User: The target is a HypC/HybG/HupF family hydrogenase formation chaperone from TACK group archaea, and the binder is an antibody Fv.

Target: MCLGIPARIVNVKGDRAVVDFGGVTREVDTSLIEVSPGDYVIVHAGIVISKVDREEAEETLKLLKEIVEAISGREGPDG

Starting binder: VH: QVQLVQSGAEVKKPGASVKVSCKAFGYTFNPHYIHWVRQAPGQGLEWVGWINPDAGITNYAQKFQGRVTMTRDTSISTAYMELSRLRSDDTAVYYCAREKFFFPLLEIWGQGTMVTVSS VL: DIQMTQSPSSVSASVGDRVTIACRASESINNDLNWYQQRPGKAPQLLIYAASKLQSGVPSRFSGSGSGTDFTLTINSLQPEDFATYYCQQERYGVYTFGGGTKLEIK

Computed backbone of the complex, before any changes:
Amino acid sequence: MCLGIPARIVNVKGDRAVVDFGGVTREVDTSLIEVSPGDYVIVHAGIVISKVDREEAEETLKLLKEIVEAISGREGPDG
Amino acid sequence: QVQLVQSGAEVKKPGASVKVSCKAFGYTFNPHYIHWVRQAPGQGLEWVGWINPDAGITNYAQKFQGRVTMTRDTSISTAYMELSRLRSDDTAVYYCAREKFFFPLLEIWGQGTMVTVSS
Amino acid sequence: DIQMTQSPSSVSASVGDRVTIACRASESINNDLNWYQQRPGKAPQLLIYAASKLQSGVPSRFSGSGSGTDFTLTINSLQPEDFATYYCQQERYGVYTFGGGTKLEIK
């Protein structure tokens, strides 16, 4: 089962970008999909695999929050 | 209760620098970007920049590149904005504001800090 | 940086009126546009996000519309507490730009 993590593109540098996973930033590979700062994306294994709109990003975050709460027995981050 | 409390008013001479602080209460500081927005007397809002408190990564409006530095101290949940080479048109109320988690929506605003630049 | 233009710069209206405020971006920002209300002497407050979605606690008389470059804020039944200045603000491309503001005066 392949889970992608929603992120917001902070800046782009060639085939790589800095993304924000909700306050935590990492550099990811963007060679598969052209991106711009402010785009919402899905990241898997350090690679951008799709662009999504704000609503899809919000839905994906809600799902991940529910999964984390089910595993840990705690509510995820506010916001 | 979630809130942002800013340092007090400042009076500066042209050419000086000012550093405004913004202390966060009632929430986990690191995941929420802090923005700085200023408003000159009788004028509109002007975005200055943001800082990601976790990594210290910043982004500044082009107008302020080279004159503004945004920092934070995560151990005391405080963000800072320093503006250098002040001139009279930097006179403004400077607000800090916090993003919602993940999305760039400025939900929580500080009370503002008046910075007056006069000779 | 993207430029945001608001019109009108001010408007006078009566309680119960319908008021429409326009915002134009210098290039497409899709629906990455927010509206803020600022009452005199107060910090701004988020009103609408993603062009059309109401922030929690905002009365339903407020609505937003538009995409791309042209956006509007509408107040359908103006109330005395709506006396304020309204700002649009774009969030596309990792930068944040406010419009010049529209001052709403209640007769």
């Amino acid at each position: 089962m392949c889970l992608g993590i929603p992120a917001r593109i902070v800046n782009v540098k060639g085939d790589r970008a800095v993304v924000d996973f909700g306050g935590v930033t990492r550099e990811v590979d963007t060679s598969l999909i052209e991106v711009s700062p402010g785009d919402y994306v899905i990241v898997h294994a350090g690679i951008v695999i799709s662009k999504v709109d704000r609503e899809e990003a919000e839905e994906t975050l809600k799902l991940l929050k529910e999964i984390v709460e089910a595993i840990s027995g705690r509510e995820g981050p506010d916001g | 209760q979630v809130q942002l409390v800013q340092s007090g008013a400042e009076v500066k001479k042209p050419g000086a620098s000012v550093k405004v602080s913004c202390k966060a209460f009632g929430y986990t500081f690191n995941p929420h970007y802090i923005h700085w927005v200023r408003q000159a007397p009788g004028q509109g809002l002007e975005w200055v920049g943001w800082i990601n408190p976790d990594a210290g990564i910043t982004n500044y409006a082009q107008k302020f590149q080279g004159r503004v530095t945004m920092t934070r101290d995560t151990s005391i949940s405080t963000a800072y904005m320093e503006l250098s080479r002040l001139r009279s048109d930097d006179t403004a109320v400077y607000y800090c504001a916090r993003e919602k988690f993940f999305f760039p929506l400025l939900e929580i605003w500080g009370q503002g800090t008046m910075v007056t630049v006069s000779s | 940086d993207i430029q945001m233009t608001q019109s009108p710069s001010s408007v006078s209206a009566s309680v119960g009126d319908r008021v429409t405020i326009a915002c134009r971006a210098s290039e497409s920002i899709n629906n990455d546009l927010n509206w803020y209300q600022q009452r005199p002497g107060k910090a701004p407050q988020l009103l609408i996000y993603a062009a059309s979605k109401l922030q929690s606690g905002v009365p339903s008389r407020f609505s937003g519309s538009g995409s791309g470059t042209d956006f509007t804020l509408t107040i359908n039944s103006l109330q005395p507490e709506d006396f304020a200045t309204y700002y649009c603000q774009q969030e596309r491309y990792g930068v944040y730009t406010f419009g010049g503001g529209t001052k709403l005066e209640i007769k």

Where is the site?

Model: It spans strands carrying Arg8, Val10, Asp20 and Tyr40, neighbouring loops, and a helical stretch from Arg54 to Lys65. All structures and outcomes here come from computational prediction, not measurement. Binder residues are marked heavy or light, and unmarked residues are the target's. Numbering is sequential along each chain.

User: Are heavy W50F and D54F likely to harm binding?

Model: Yes, they are predicted to be harmful, so the start remains the baseline. Heavy Trp50 rests against Val10, while heavy Asp54 grazes Gly23 and Val24. The mutant cannot be placed reliably, so its contacts offer no explanation.

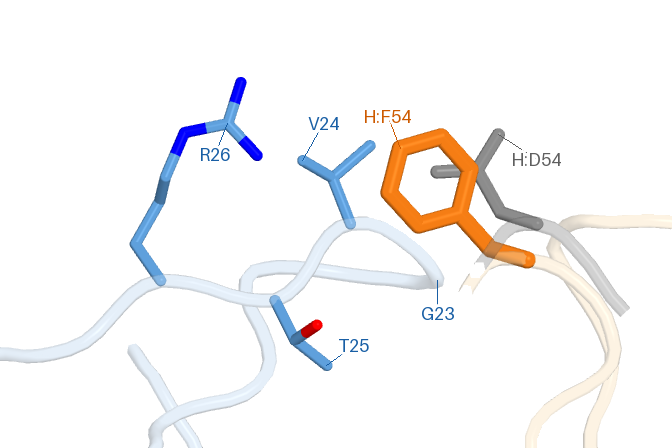
Heavy D54F near Gly23, Val24 and Thr25, with the old side chain gray, the new one orange and target residues blue. Throughout, dashed lines are the polar contacts of just the one model drawn; a bond that most other predictions lack is treated as absent in the text.

User: Suppose heavy I57N and P104Q are introduced. What happens?

Model: Predicted binding changes little, and the baseline stays. Heavy Ile57 lies against Thr25, which asparagine only brushes. Heavy Gln104 keeps the proline's contact with Arg8 and adds hydrogen bonds to Tyr40 and the Gly38 backbone. Gains and losses may cancel.

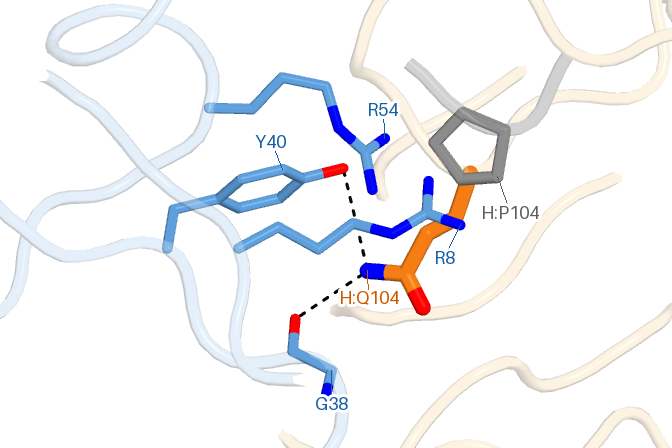
Heavy P104Q with Arg8, Gly38, Tyr40 and Arg54.

User: If the binder carries heavy N30V and F102M, does binding get stronger?

Model: No, it is expected to weaken, and neither is kept. Heavy Asn30 hardly reaches Gly23, but heavy Phe102 nestles among Pro6, Ala7, Phe21, Tyr40 and Leu61. That largely hydrophobic pocket may prefer a rigid ring, though this paired change yields no dependable structure to check.

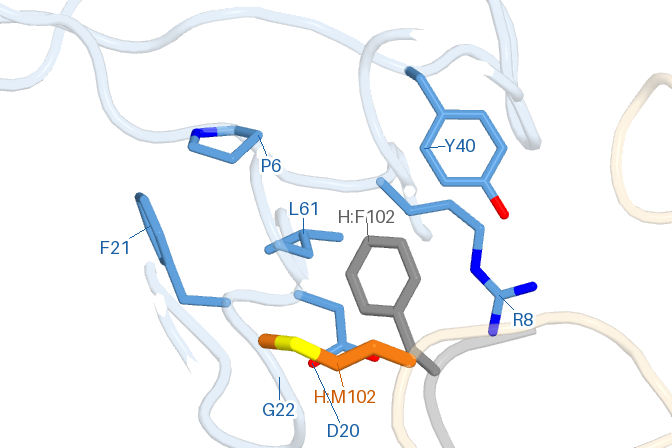
Heavy F102M with Pro6, Phe21, Tyr40 and Leu61.

User: How do heavy P31E and light G94M alter recognition?

Model: Predicted recognition improves greatly, and this design becomes the baseline. Light Gly94 only skims Pro37 and Gly38, whereas methionine packs against both and Arg8, plausibly filling empty space. Heavy Glu31, like the proline, just grazes Gly22 and Gly23. Elsewhere, heavy Ala55 meets Thr25 and heavy Phe102 meets Gly22. Neither mutation's share can be separated.

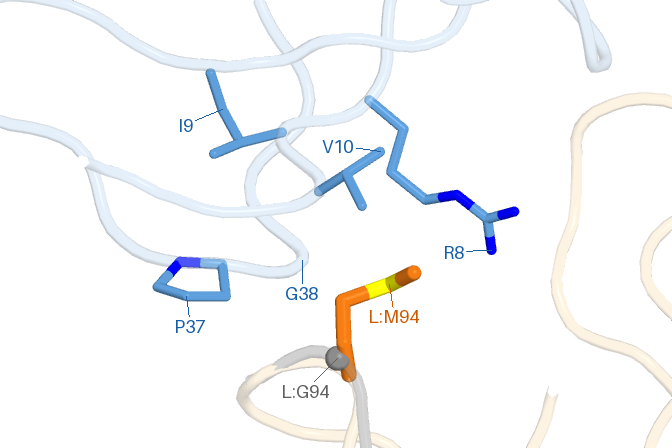
Light G94M with Arg8, Pro37 and Gly38.

User: Is it true, as my colleague thinks, that heavy F103W with light D32S binds more poorly than the baseline?

Model: No, it is predicted to bind more strongly, and both carry forward. Heavy Phe103 contacts Tyr40, Arg54, Glu58 and Leu61; the broader tryptophan lies along the helix at Arg54, Glu55 and Glu58. Light Ser32 brushes Arg54, where aspartate has no lasting contact. Heavy Lys100 gains a salt bridge to Glu58, and heavy Phe102 adds Phe21 packing and a backbone hydrogen bond to Tyr40, suggesting a better seated CDR-H3.

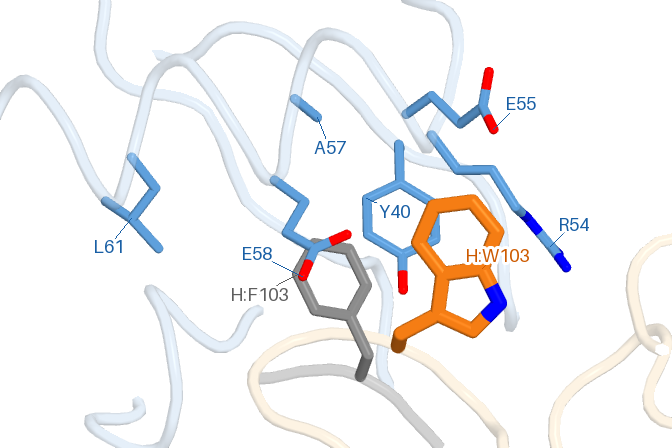
Heavy F103W with Tyr40, Arg54, Glu55 and Glu58.

User: Are heavy F101M and light S32N likely to harm binding?

Model: Yes, the predicted loss is large, so the baseline holds. Heavy Phe101 spans Gly22, Leu61 and Lys62, but methionine keeps only Gly22, perhaps lacking the flat surface to bridge loop and helix. Light Asn32 turns a glancing Arg54 contact into a hydrogen bond, yet the Glu58 salt bridge and Phe21 packing disappear.

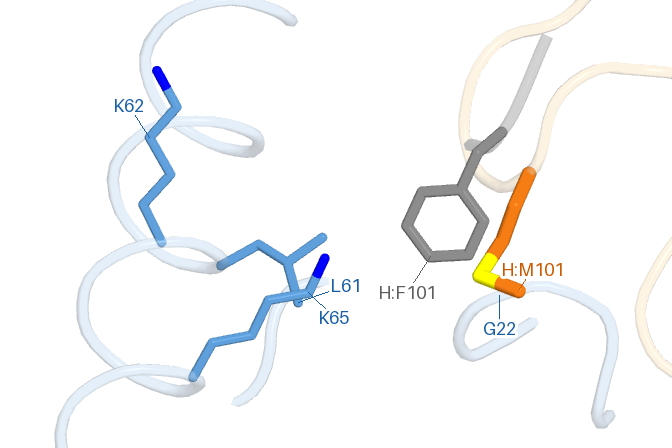
Heavy F101M with Gly22, Leu61, Lys62 and Lys65.

User: Suppose heavy E99W and light M94H go in. What happens to binding?

Model: It weakens sharply in the prediction, and both are dropped. Heavy Glu99 forms a salt bridge with Arg8, while uncharged tryptophan finds no stable partner. Light His94 retains Arg8 and Gly38 but loses Pro37. Heavy Asn52 and Lys100 also lose their polar links, and new contacts, including a light Tyr96 hydrogen bond to Arg8, apparently cannot compensate.

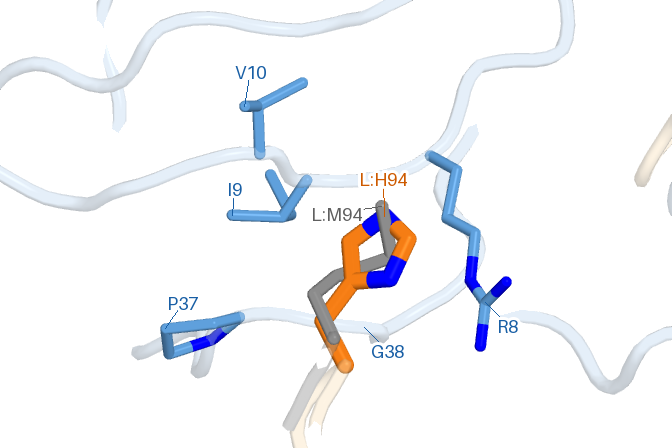
Light M94H with Arg8, Pro37 and Gly38.

User: With heavy F102Y and W103F, does binding get stronger?

Model: No, modelled binding is much weaker, leaving the baseline unchanged. Heavy Tyr102 hydrogen-bonds to the Ala7 backbone but gives up packing on Pro6, Phe21 and Glu58, possibly because accommodating the hydroxyl shifts the ring. Returning to phenylalanine at heavy 103 loses Glu55. Either mutation could be responsible.

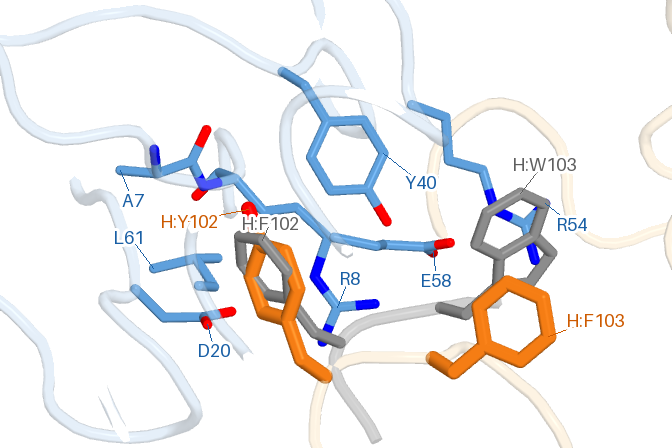
Heavy F102Y and W103F with Ala7, Tyr40, Arg54 and Glu58.

User: How do heavy W50I and F102M alter recognition?

Model: Computed recognition worsens greatly, and neither is kept. They remove the aromatic rings that cover Val10 and fill the pocket around Phe21 and Tyr40. Lost packing is a reasonable guess, but no trustworthy pose emerges to confirm it.

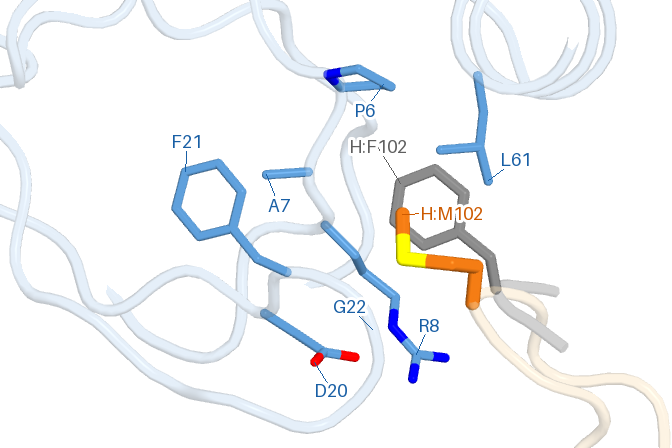
Heavy F102M with Pro6, Ala7, Phe21 and Leu61.

User: My colleague thinks heavy I57L binds more poorly than the baseline. Is that true?

Model: No, predicted binding is comparable, and isoleucine stays. Heavy Ile57 leans on Thr25 and leucine on Val10, apparently an even trade of small nonpolar contacts.

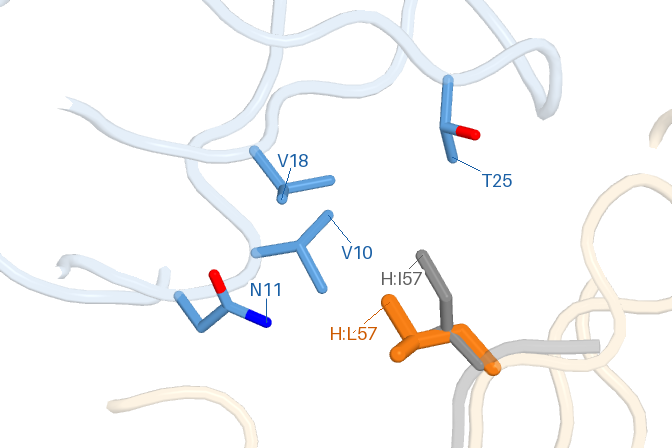
Heavy I57L with Val10, Val18 and Thr25.

User: Are heavy A55N and P104Y likely to be harmful?

Model: Yes, they are predicted to be very harmful, so the baseline stands. Heavy Asn55 replaces alanine's packing on Thr25 with a hydrogen bond. Heavy Tyr104 keeps the proline's Arg54 contact and adds Arg8, Gly38 and Tyr40. However, heavy Trp103 loses Glu55 and heavy Lys100 loses its salt bridge. A bulky replacement for proline may distort CDR-H3 despite the added contacts.

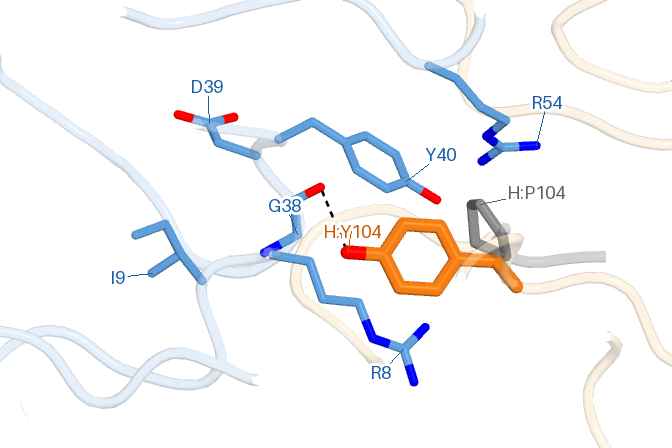
Heavy P104Y with Arg8, Gly38, Tyr40 and Arg54.

User: Suppose heavy Y33Q and D54F are introduced. What follows?

Model: Binding is expected to weaken greatly, and neither carries forward. Heavy Tyr33 packs against and hydrogen-bonds to Asp20, while heavy Asp54 contacts Val24 and bonds to the Thr25 backbone. The mutant docks differently, with heavy Gln33 grazing Ala45 and Ile47, and heavy Phe54 against His44 and Ile49. The lost hydrogen bonds may help set the original orientation.

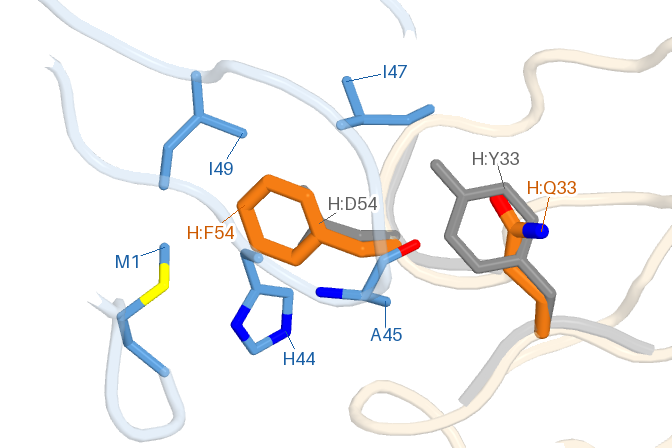
Heavy D54F and Y33Q near His44, Ala45, Ile47 and Ile49, with the old binder laid onto the new pose.

User: If the binder carries heavy A55S, does binding get stronger?

Model: No, predicted binding stays about the same, as does the baseline. Both small side chains rest on Thr25, and the hydroxyl seems to add nothing.

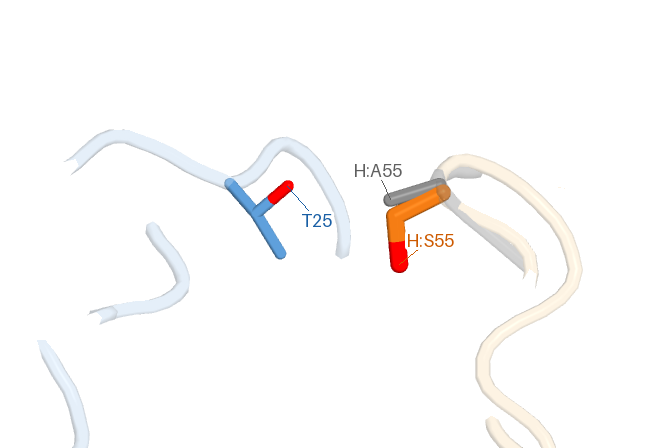
Heavy A55S with Thr25.

User: How does heavy L105A alter recognition?

Model: Predicted recognition improves, making this design the baseline. Neither side chain has a persistent target contact, so the effect is probably indirect, with less bulk letting the loops settle. Heavy Phe101 gains Lys65, and light Asn31 hydrogen-bonds to Arg54. Heavy Pro104 leaves Arg54, and heavy Lys100 loses its Glu58 salt bridge, which therefore looks dispensable.

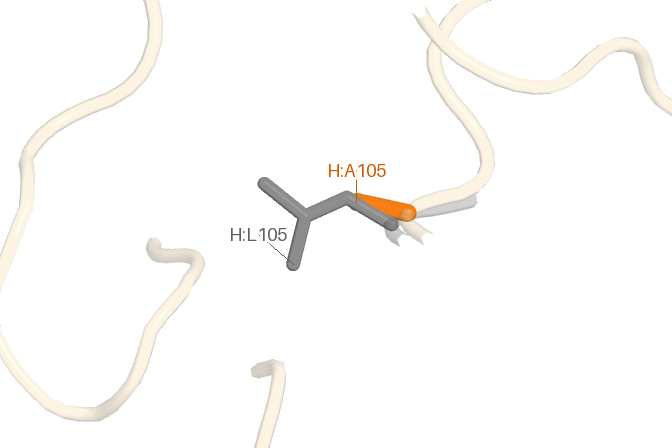
Heavy L105A, with no target residue close enough to be drawn.

User: Is my colleague correct that heavy E99P with light Y93N binds more poorly than the baseline?

Model: Yes, predicted binding is far poorer, and both are dropped. Heavy Pro99 cannot form glutamate's salt bridge with Arg8, and light Asn93 merely brushes Pro37 where tyrosine lies on Ser36. Light Glu91 picks up Arg8 and light Asn31 bonds to Glu55, but the baseline's salt bridge from heavy Glu31 to Lys65 goes, along with CDR-H2 packing on Val24 and Thr25.

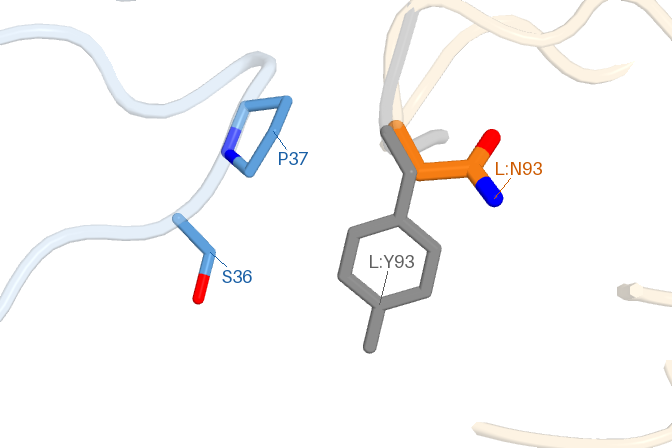
Light Y93N with Ser36 and Pro37.

User: Which design ranks highest overall?

Model: The one combining heavy P31E, F103W and L105A with light D32S and G94M. It is predicted to bind far better than the start, with a confidently modelled interface.

Final binder: VH: QVQLVQSGAEVKKPGASVKVSCKAFGYTFNEHYIHWVRQAPGQGLEWVGWINPDAGITNYAQKFQGRVTMTRDTSISTAYMELSRLRSDDTAVYYCAREKFFWPALEIWGQGTMVTVSS VL: DIQMTQSPSSVSASVGDRVTIACRASESINNSLNWYQQRPGKAPQLLIYAASKLQSGVPSRFSGSGSGTDFTLTINSLQPEDFATYYCQQERYMVYTFGGGTKLEIK

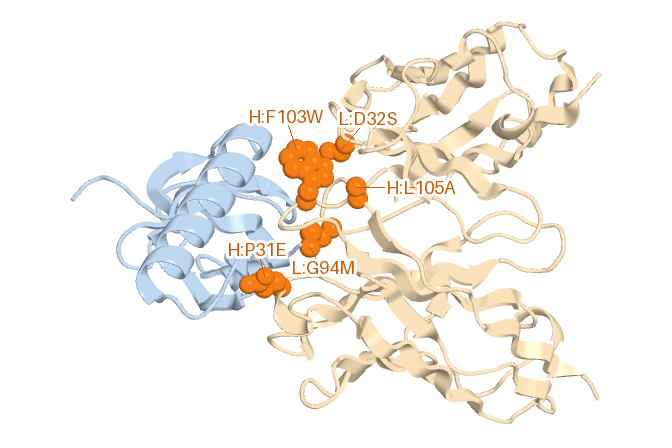
The whole final complex, with the target pale blue, the binder pale orange and side chains that differ from the start as orange spheres.

User: What does this target want from a binder?

Model: The predictions favor an aromatic CDR-H3: heavy Phe101 bridging Gly22 and the helix, heavy Phe102 in the hydrophobic pocket, and heavy Trp103 along Arg54, Glu55 and Glu58. Acidic side chains meet the target's positive charges, with heavy Glu99 at Arg8, light Glu91 at Arg54 and heavy Glu31 at Lys65. Heavy Tyr33, Asn52 and Asp54 supply hydrogen bonds, while heavy Trp50, light Tyr93 and light Met94 add packing. Alanine is favored over leucine at heavy 105, and conservative swaps at heavy 55 and 57 matter little.

The predictions disfavor designs that replace heavy Phe101 or Phe102, shrink heavy Trp50, remove the charge at heavy 99, or put rings at heavy 54 or 104. Each warning comes from paired mutations, so individual blame remains uncertain.